Antibody mutations against an anti-sigma factor antagonist

A loop tyrosine stands out in this site on a Petrotogaceae anti-sigma factor antagonist, hydrogen-bonding with the backbone of the starting antibody's CDR-L1. The structures and binding outcomes here are computed, with no laboratory measurement behind them.

Target: MDFTVDFSEKDSYYLIKVEGEIDAYHSATFKQKVKEKFAEPKFTKFVIDMSAVSYIDSAGLGAVVSLLKEARNLNKELVLAGLQSQVRKIFEMTKLDKIVKIVDTVEEA

Starting antibody Fv: VH: EVTLKESGPALVKPTQTLTLTCTFSGFSLSIADVLAGWIRQPPGKALEWLANILLEEFKYYNPSLKNRLTISKDTSKNQVVLTMTNMDPVDTATYYCARSIDVPLTVWGQGTMVTVSS VL: DIQMTQSPSSLSASVGDRVTITCLASEDIGTDVAWYQQKPGKAPKLLIYAARNLYSGVPSRFSGSGSGTDYTLTISSLQPEDFATYYCQQNLGLVSTFGGGTKVEIK

In silico complex, binder last:
């Protein structure tokens, strides 16, 4: 499965759908593509749909932290949705689940 | 060019607290979040990870040393600081700081030798 | 916590030999494994990250493989400058563990 990042606009937020692995190979691309969308003016809420993300490593977690810091600096809201169980365990181990908003589905964002 | 430099005492006595400072040059800790960490190596022995820090609220410690270690960032001084309590002769080692952005520990300091002796 | 069991602890080899070093993780860590080279008196240098990716400037005779629990560093044709100690490292969850190291010595 290839790594992809797709942007779309919803009724009240921007949706960024990520597919594949957010790892050392893809983390710079992931970070760059999401940061580019923070300039979009219509909404301040960005939902990253991670339901097709099968793996994240320490580089990917670093990218998420960087995006969270950037969003806060720009007064944007960043929400992660649909974490698979193995990915959610990593967020819990690092306590990132205490700092970034995580919801079960995009609809709950 | 990014460089890291460890500083601190070369000699400490048993039971004393060690404080080591890692100073970043060519890169600002205030601009981007980086994973910074400390690793030690006793003479002739393997590398042993001590601690990592990503943000002030995200600090991670070697479980066998957790009660003795404290890591922090001082972004105004562009420094990462490690404190290790109750030093013992077995803690004699070269102490390295290192950092990671996107890939693991790509920049290491030269290391500083700390001897724990009466 | 995750343990990394590295083997062998040392090996003797000649220039031109193929060298293989292994690390076993105590649980599934995916591909979050790095390999480092360290020469006496020097800080370690990164060779391989994410189990298989060659770091910039590292000679192509170095390669990494593995996923899950079993990881391998291979030097396809050992050169004089490759006599060093090699370490694996896992970083899953931002908590780190190094393997015990493999000293590669000239035969």
């Amino acid at each position: 499965m290839d790594f992809t990042v797709d942007f779309s606009e919803k009724d009240s937020y921007y949706l960024i759908k990520v597919e594949g692995e957010i790892d050392a190979y893809h983390s710079a691309t992931f970070k760059q593509k999401v940061k580019e969308k923070f300039a979009e003016p219509k909404f301040t809420k960005f939902v990253i749909d991670m339901s097709a993300v099968s793996y994240i490593d320490s580089a990917g977690l670093g990218a998420v932290v960087s995006l969270l810091k950037e969003a806060r600096n720009l007064n944007k809201e960043l929400v992660l949705a649909g974490l698979q169980s193995q990915v959610r365990k990593i967020f819990e181990m690092t306590k990132l689940d205490k700092i970034v908003k995580i919801v079960d589905t995009v609809e709950e964002a | 060019e990014v460089t890291l430099k460890e500083s601190g005492p070369a000699l400490v006595k048993p039971t004393q607290t060690l404080t080591l400072t890692c100073t970043f040059s060519g890169f600002s800790l205030s601009i981007a979040d980086v994973l910074a960490g400390w690793i030690r190596q006793p003479p002739g022995k393997a590398l042993e990870w001590l601690a990592n820090i990503l943000l002030e609220e995200f600090k991670y410690y070697n479980p066998s040393l957790k009660n003795r270690l404290t890591i922090s960032k001082d972004t105004s001084k562009n420094q990462v600081v490690l404190t290790m309590t109750n030093m013992d002769p077995v803690d004699t080692a070269t102490y390295y700081c290192a950092r990671s952005i996107d890939v693991p520990l790509t920049v290491w300091g030269q290391g500083t030798m700390v001897t724990v002796s009466s | 916590d995750i343990q990394m069991t590295q083997s062998p602890s040392s090996l003797s080899a000649s220039v031109g030999d193929r060298v293989t070093i292994t690390c076993l993780a105590s649980e599934d860590i995916g591909t979050d494994v790095a390999w480092y080279q360290q020469k006496p008196g020097k800080a370690p240098k990164l060779l391989i990250y994410a189990a298989r990716n060659l770091y910039s400037g590292v000679p192509s005779r170095f390669s990494g493989s593995g996923s899950g629990t079993d990881y391998t560093l291979t030097i396809s044709s050992l050169q004089p400058e490759d006599f060093a100690t090699y370490y694996c490292q896992q970083n899953l969850g931002l908590v780190s563990t190094f393997g015990g190291g493999t000293k590669v010595e000239i035969k």

Numbering is sequential along each chain. Antibody residues are marked VH or VL, and unmarked residues belong to the target. The tyrosine is Tyr55, close to Asp57 and Ser58. Elsewhere, CDR-H2 covers Val65, Leu96 and Ile99, while VH Asp33 and VH Asp102 pair with Lys69 and Lys31. Each design is built on and compared with the reference, the best design so far, which is initially the starting antibody.

1. Problem: What does VL L94F do in CDR-L3? Solution: It is predicted to be helpful, and this design becomes the reference. Leucine rests against Ser58, whereas phenylalanine also reaches Leu61, Gly62 and Thr94. The broader ring probably fills this helical surface better.

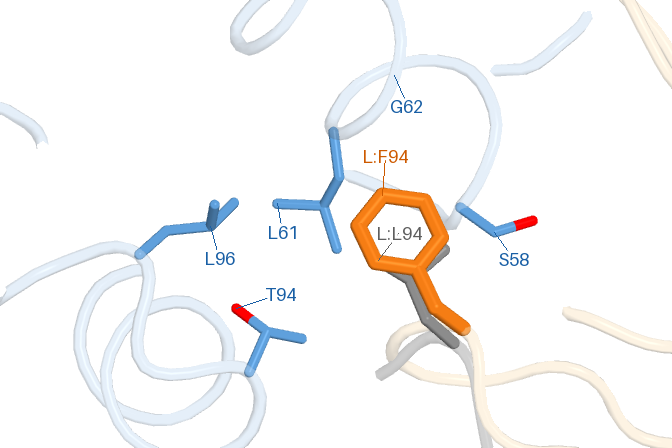
VL L94F is shown with the old side chain gray, the new one orange, and target Ser58, Leu61, Gly62, Thr94 and Leu96 blue. Here and below, any dashes link polar atoms that lie close in one sampled model; a bond that most other predictions lack is treated as absent in the text.

2. Problem: How do VH L55I and VL A50S fare together? Solution: The pair is predicted to be harmless, and the reference stays. In CDR-H2, isoleucine keeps Val65 and adds Lys69, while the CDR-L2 serine only grazes Ala24 and Asp57. Losses elsewhere, including VL Leu92 against Ile90, may offset any gain.

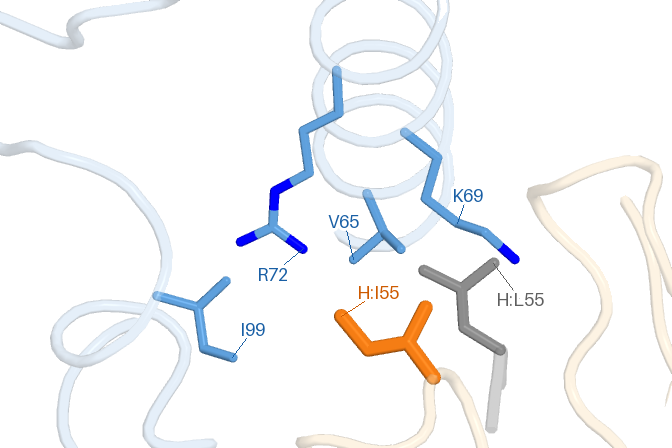
VH L55I appears with target Val65, Lys69, Arg72 and Ile99.

3. Problem: What follows from VL N53Y in CDR-L2? Solution: This design is expected to be a stronger binder and becomes the reference. Asparagine has no lasting partner, but tyrosine lies against Tyr25. Bringing these aromatic rings together plausibly extends the buried surface.

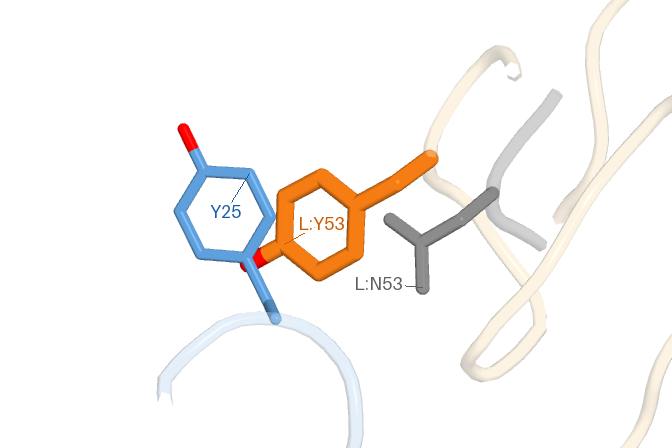
VL N53Y appears with target Tyr25.

4. Problem: Does VH D102E in CDR-H3 change anything? Solution: Predicted binding is about the same, so the reference stands. Glutamate gives up a backbone hydrogen bond to Ser27 but retains the Ala28 contact and the Lys31 salt bridge. Either acid seems able to serve that lysine.

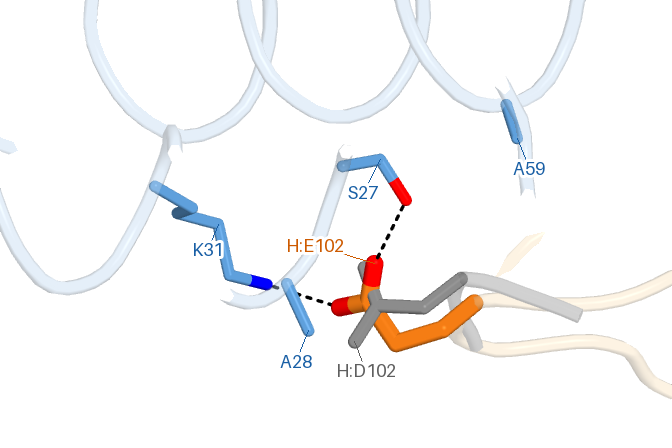
VH D102E is drawn with target Ser27, Ala28, Lys31 and Ala59.

5. Problem: What is the effect of VL D32K in CDR-L1? Solution: A far weaker binder is expected, and the mutation is dropped. Aspartate hydrogen-bonds to Ser58 and, through its backbone, to Tyr55, but sits beside the negatively charged Asp57. Lysine might seem a natural partner for Asp57, yet it bonds only to Tyr55. The antibody shifts, and VH Asp102 loses Lys31, suggesting that the long side chain does not fit.

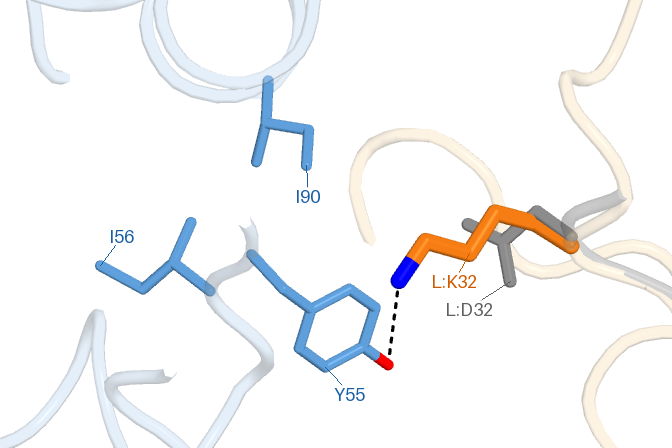
VL D32K is shown with target Tyr55, Ile56 and Ile90, the old binder overlaid on the new pose.

6. Problem: How does VL Y53R with VL F94L compare? Solution: The combination is predicted to be harmful and is not kept. Arginine still lies against Tyr25, while leucine holds Ser58 and Thr94 but lets go of Leu61. Design 1 makes the loss of phenylalanine a likely cause, although arginine's share is unknown.

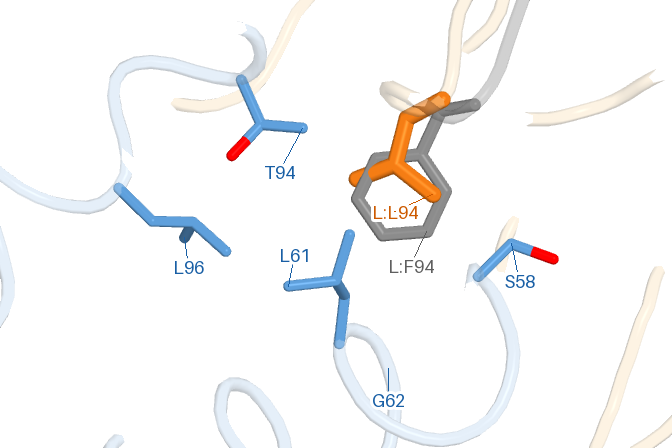
VL F94L appears with target Ser58, Leu61, Gly62, Thr94 and Leu96.

7. Problem: What comes of VH P104V in CDR-H3? Solution: It is predicted to be harmless, leaving the reference in place. Proline skims Ala24, whereas valine settles against Ala59. Other contacts come and go, with VH Glu57 gaining a salt bridge to Arg72 as VH Asp33 loses its bridge to Lys31, so the changes may cancel.

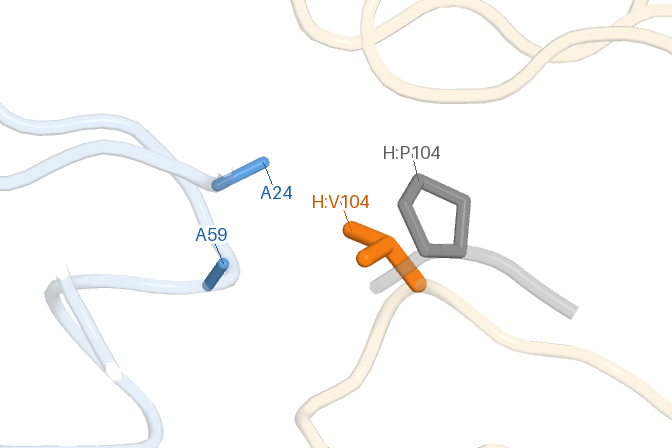
VH P104V is drawn with target Ala24 and Ala59.

8. Problem: How does VL D32V fare? Solution: This design is expected to be a much weaker binder and is set aside. Valine still touches Asp57 and removes the charge repulsion, but this position's hydrogen bonds to Tyr55 and Ser58 disappear. The VL Thr31 backbone also loses Tyr55. A branched, nonpolar side chain may crowd this polar loop.

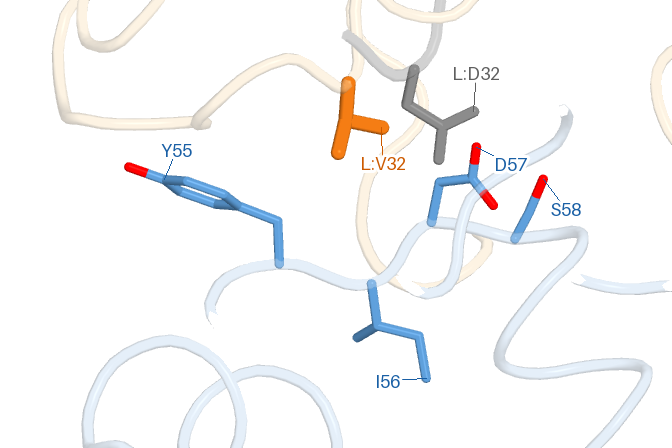
VL D32V appears with target Tyr55, Ile56, Asp57 and Ser58.

9. Problem: What does VH A32G do in CDR-H1? Solution: An equally strong binder is expected, more or less, and the reference is unchanged. Alanine leans on Lys69, while glycine only brushes it, Val65 and Ser66. The methyl group apparently contributes little.

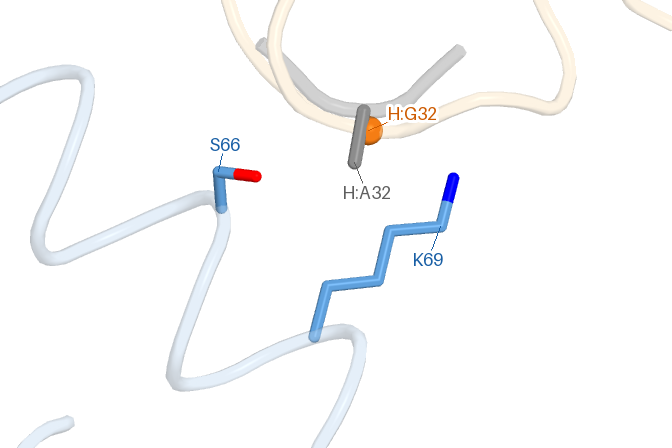
VH A32G is shown with target Ser66 and Lys69.

10. Problem: What happens with VH D102F? Solution: The mutation is predicted to be harmful, so aspartate stays. Phenylalanine spreads across Ser27, Ala28, Ala59 and Ala63, but forfeits the Lys31 salt bridge and the backbone bond to Ser27. Because glutamate loses that same backbone bond without penalty, the missing charge is the likelier cause.

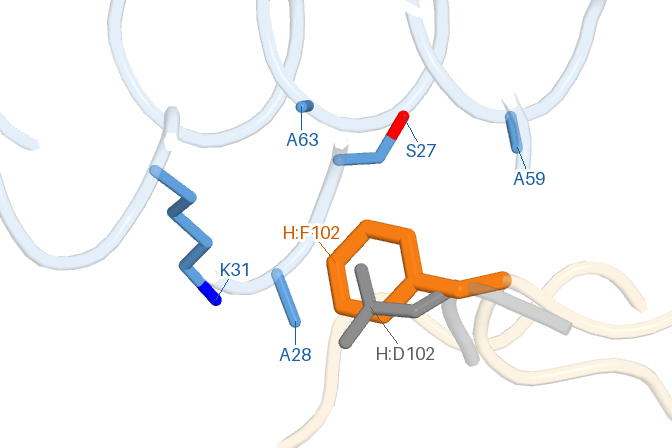
VH D102F appears with target Ser27, Ala28, Lys31, Ala59 and Ala63.

11. Problem: What is the effect of VL D32A? Solution: A stronger binder is expected, and this design becomes the reference. Alanine keeps the backbone bond to Tyr55 and removes the acid beside Asp57. Aspartate's bonds to Ser58 go, but the VL Asn91 backbone now bonds to that serine, and VL Leu92 meets Tyr55. Given the lysine and valine results, relieving the repulsion seems to pay only when the replacement is small.

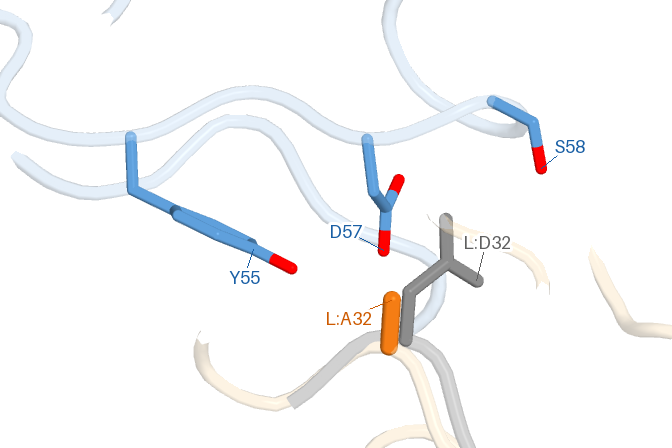
VL D32A is drawn with target Tyr55, Asp57 and Ser58.

12. Problem: What follows from VL S96F in CDR-L3? Solution: It is predicted to be harmless, and the reference stays as it is. Serine makes no persistent target contact, and phenylalanine only just reaches Ser58, so the ring seems to add little interface.

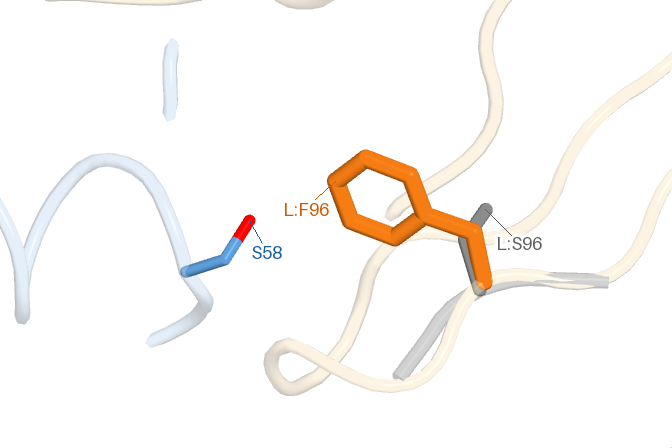
VL S96F appears with target Ser58.

13. Problem: Does VL R52V in CDR-L2 alter the prediction? Solution: Expected binding hardly moves, and the mutation is not kept. Neither side chain engages the target consistently, which probably explains the indifference. A new contact between VL Ala32 and Asp57 brings no evident benefit.

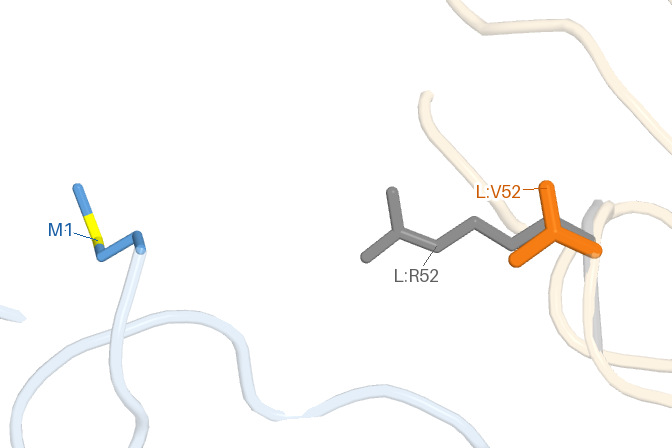
VL R52V is shown with target Met1.

14. Problem: How do VL N91H and VL F94M fare together? Solution: They are predicted to be harmless, without displacing the reference. Histidine preserves asparagine's backbone bonds to Ser58 and adds a side-chain bond. Methionine covers Ser58, Leu61 and Thr94 as phenylalanine does, but misses Leu96. Each mutation could be neutral, or a gain could mask a loss.

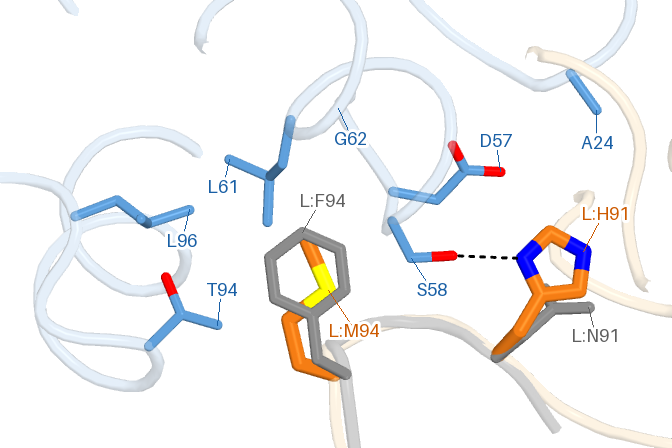
VL F94M and VL N91H appear with target Ala24, Asp57, Ser58, Leu61, Gly62, Thr94 and Leu96.

15. Problem: What does VH F58T do in CDR-H2? Solution: A binder of similar strength is expected, so the reference holds. Phenylalanine sits on Leu96 and Ile99, which threonine scarcely reaches. The contacts do not explain why losing this hydrophobic packing costs so little.

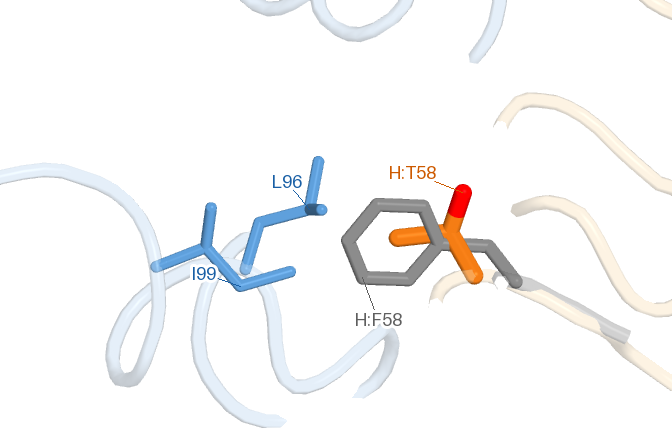
VH F58T is drawn with target Leu96 and Ile99.

16. Problem: What comes of VL N91Y with VL S96F? Solution: The pair is predicted to be helpful, and both mutations enter the reference. Tyrosine retains the backbone bonds to Ser58 and adds packing against Ala24 and Asp57, while phenylalanine again just grazes Ser58. Since VL S96F alone is neutral in design 12, tyrosine probably supplies the gain, though it may depend on the phenylalanine.

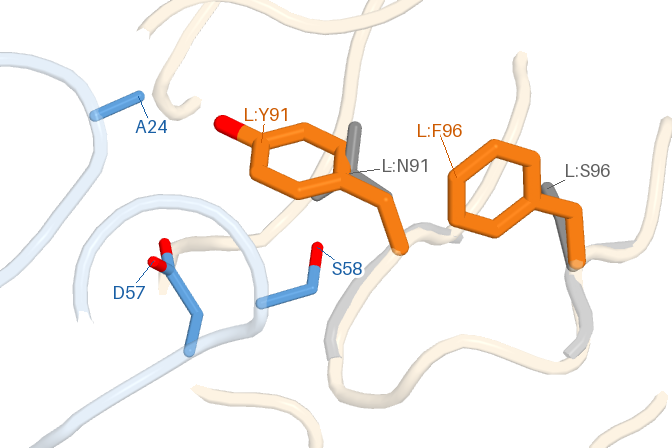
VL N91Y and VL S96F appear with target Ala24, Asp57 and Ser58.

17. Problem: How does VL Y49V with VL Y91W compare? Solution: This design is expected to be a far weaker binder and is discarded. The framework residue VL Tyr49 covers Ala24 and Tyr25, whereas valine hardly reaches Ala24. Tryptophan still meets Ala24 and Asp57 but loses the backbone-to-backbone bond with Ser58, and the VL Thr31 backbone releases Tyr55. Lost packing, crowding by the larger ring, or both could be responsible.

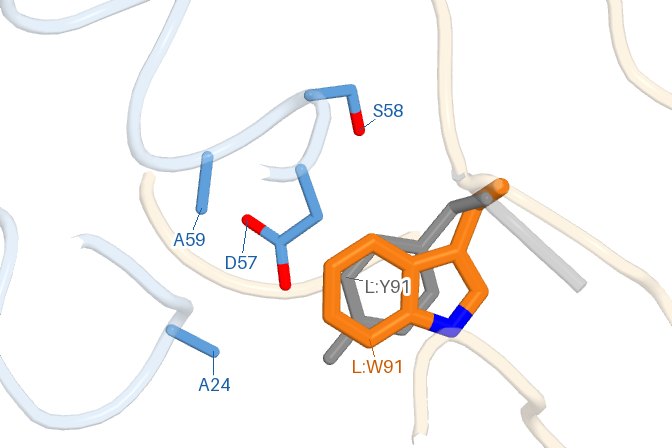
VL Y91W is shown with target Ala24, Asp57, Ser58 and Ala59.

18. Problem: What happens with VH I31L in CDR-H1? Solution: It is predicted to be harmless, and the reference remains. Isoleucine has only a glancing contact with Lys69 and leucine has no stable partner, so this position appears peripheral.

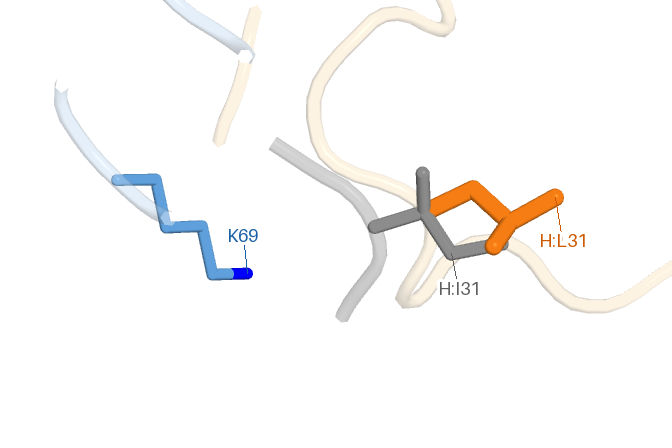
VH I31L appears with target Lys69.

The best overall is design 16, which carries VL D32A, N53Y, N91Y, L94F and S96F with VH unchanged. It is expected to be a far stronger binder than the starting antibody, and its interface is modelled with confidence.

Final antibody Fv: VH: EVTLKESGPALVKPTQTLTLTCTFSGFSLSIADVLAGWIRQPPGKALEWLANILLEEFKYYNPSLKNRLTISKDTSKNQVVLTMTNMDPVDTATYYCARSIDVPLTVWGQGTMVTVSS VL: DIQMTQSPSSLSASVGDRVTITCLASEDIGTAVAWYQQKPGKAPKLLIYAARYLYSGVPSRFSGSGSGTDYTLTISSLQPEDFATYYCQQYLGFVFTFGGGTKVEIK

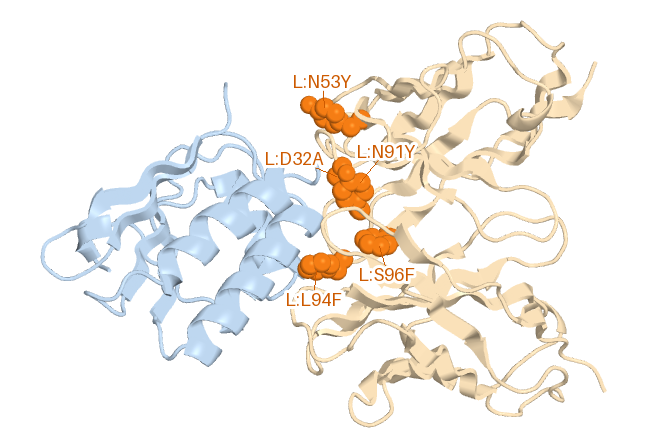
The whole final complex shows the target in pale blue, the antibody in pale orange, and side chains that differ from the start as orange spheres.

The predictions favor a binder that brings its backbone close to Tyr55 and Ser58. CDR-L1 bonds to the tyrosine through VL Ile29, Thr31 and Ala32, while CDR-L3 bonds to the serine through VL Tyr91 and Leu92. A small, uncharged side chain at VL position 32, beside Asp57, appears to suit this arrangement best.

Around these bonds, the predictions favor aromatic packing: VL Phe94 against Leu61 and Thr94, VL Tyr53 against Tyr25, and VL Tyr91, accompanied by VL Phe96, against Ala24 and Asp57. They also favor an acid at VH position 102 to pair with Lys31. CDR-H2 covers the hydrophobic patch around Val65 and tolerates the substitutions tried there.

The changes to avoid, on these predictions, are a long or branched replacement such as lysine or valine at VL position 32, trading the acid at VH position 102 for a hydrophobic ring, returning VL position 94 to leucine, and shrinking VL Tyr49 while enlarging VL Tyr91.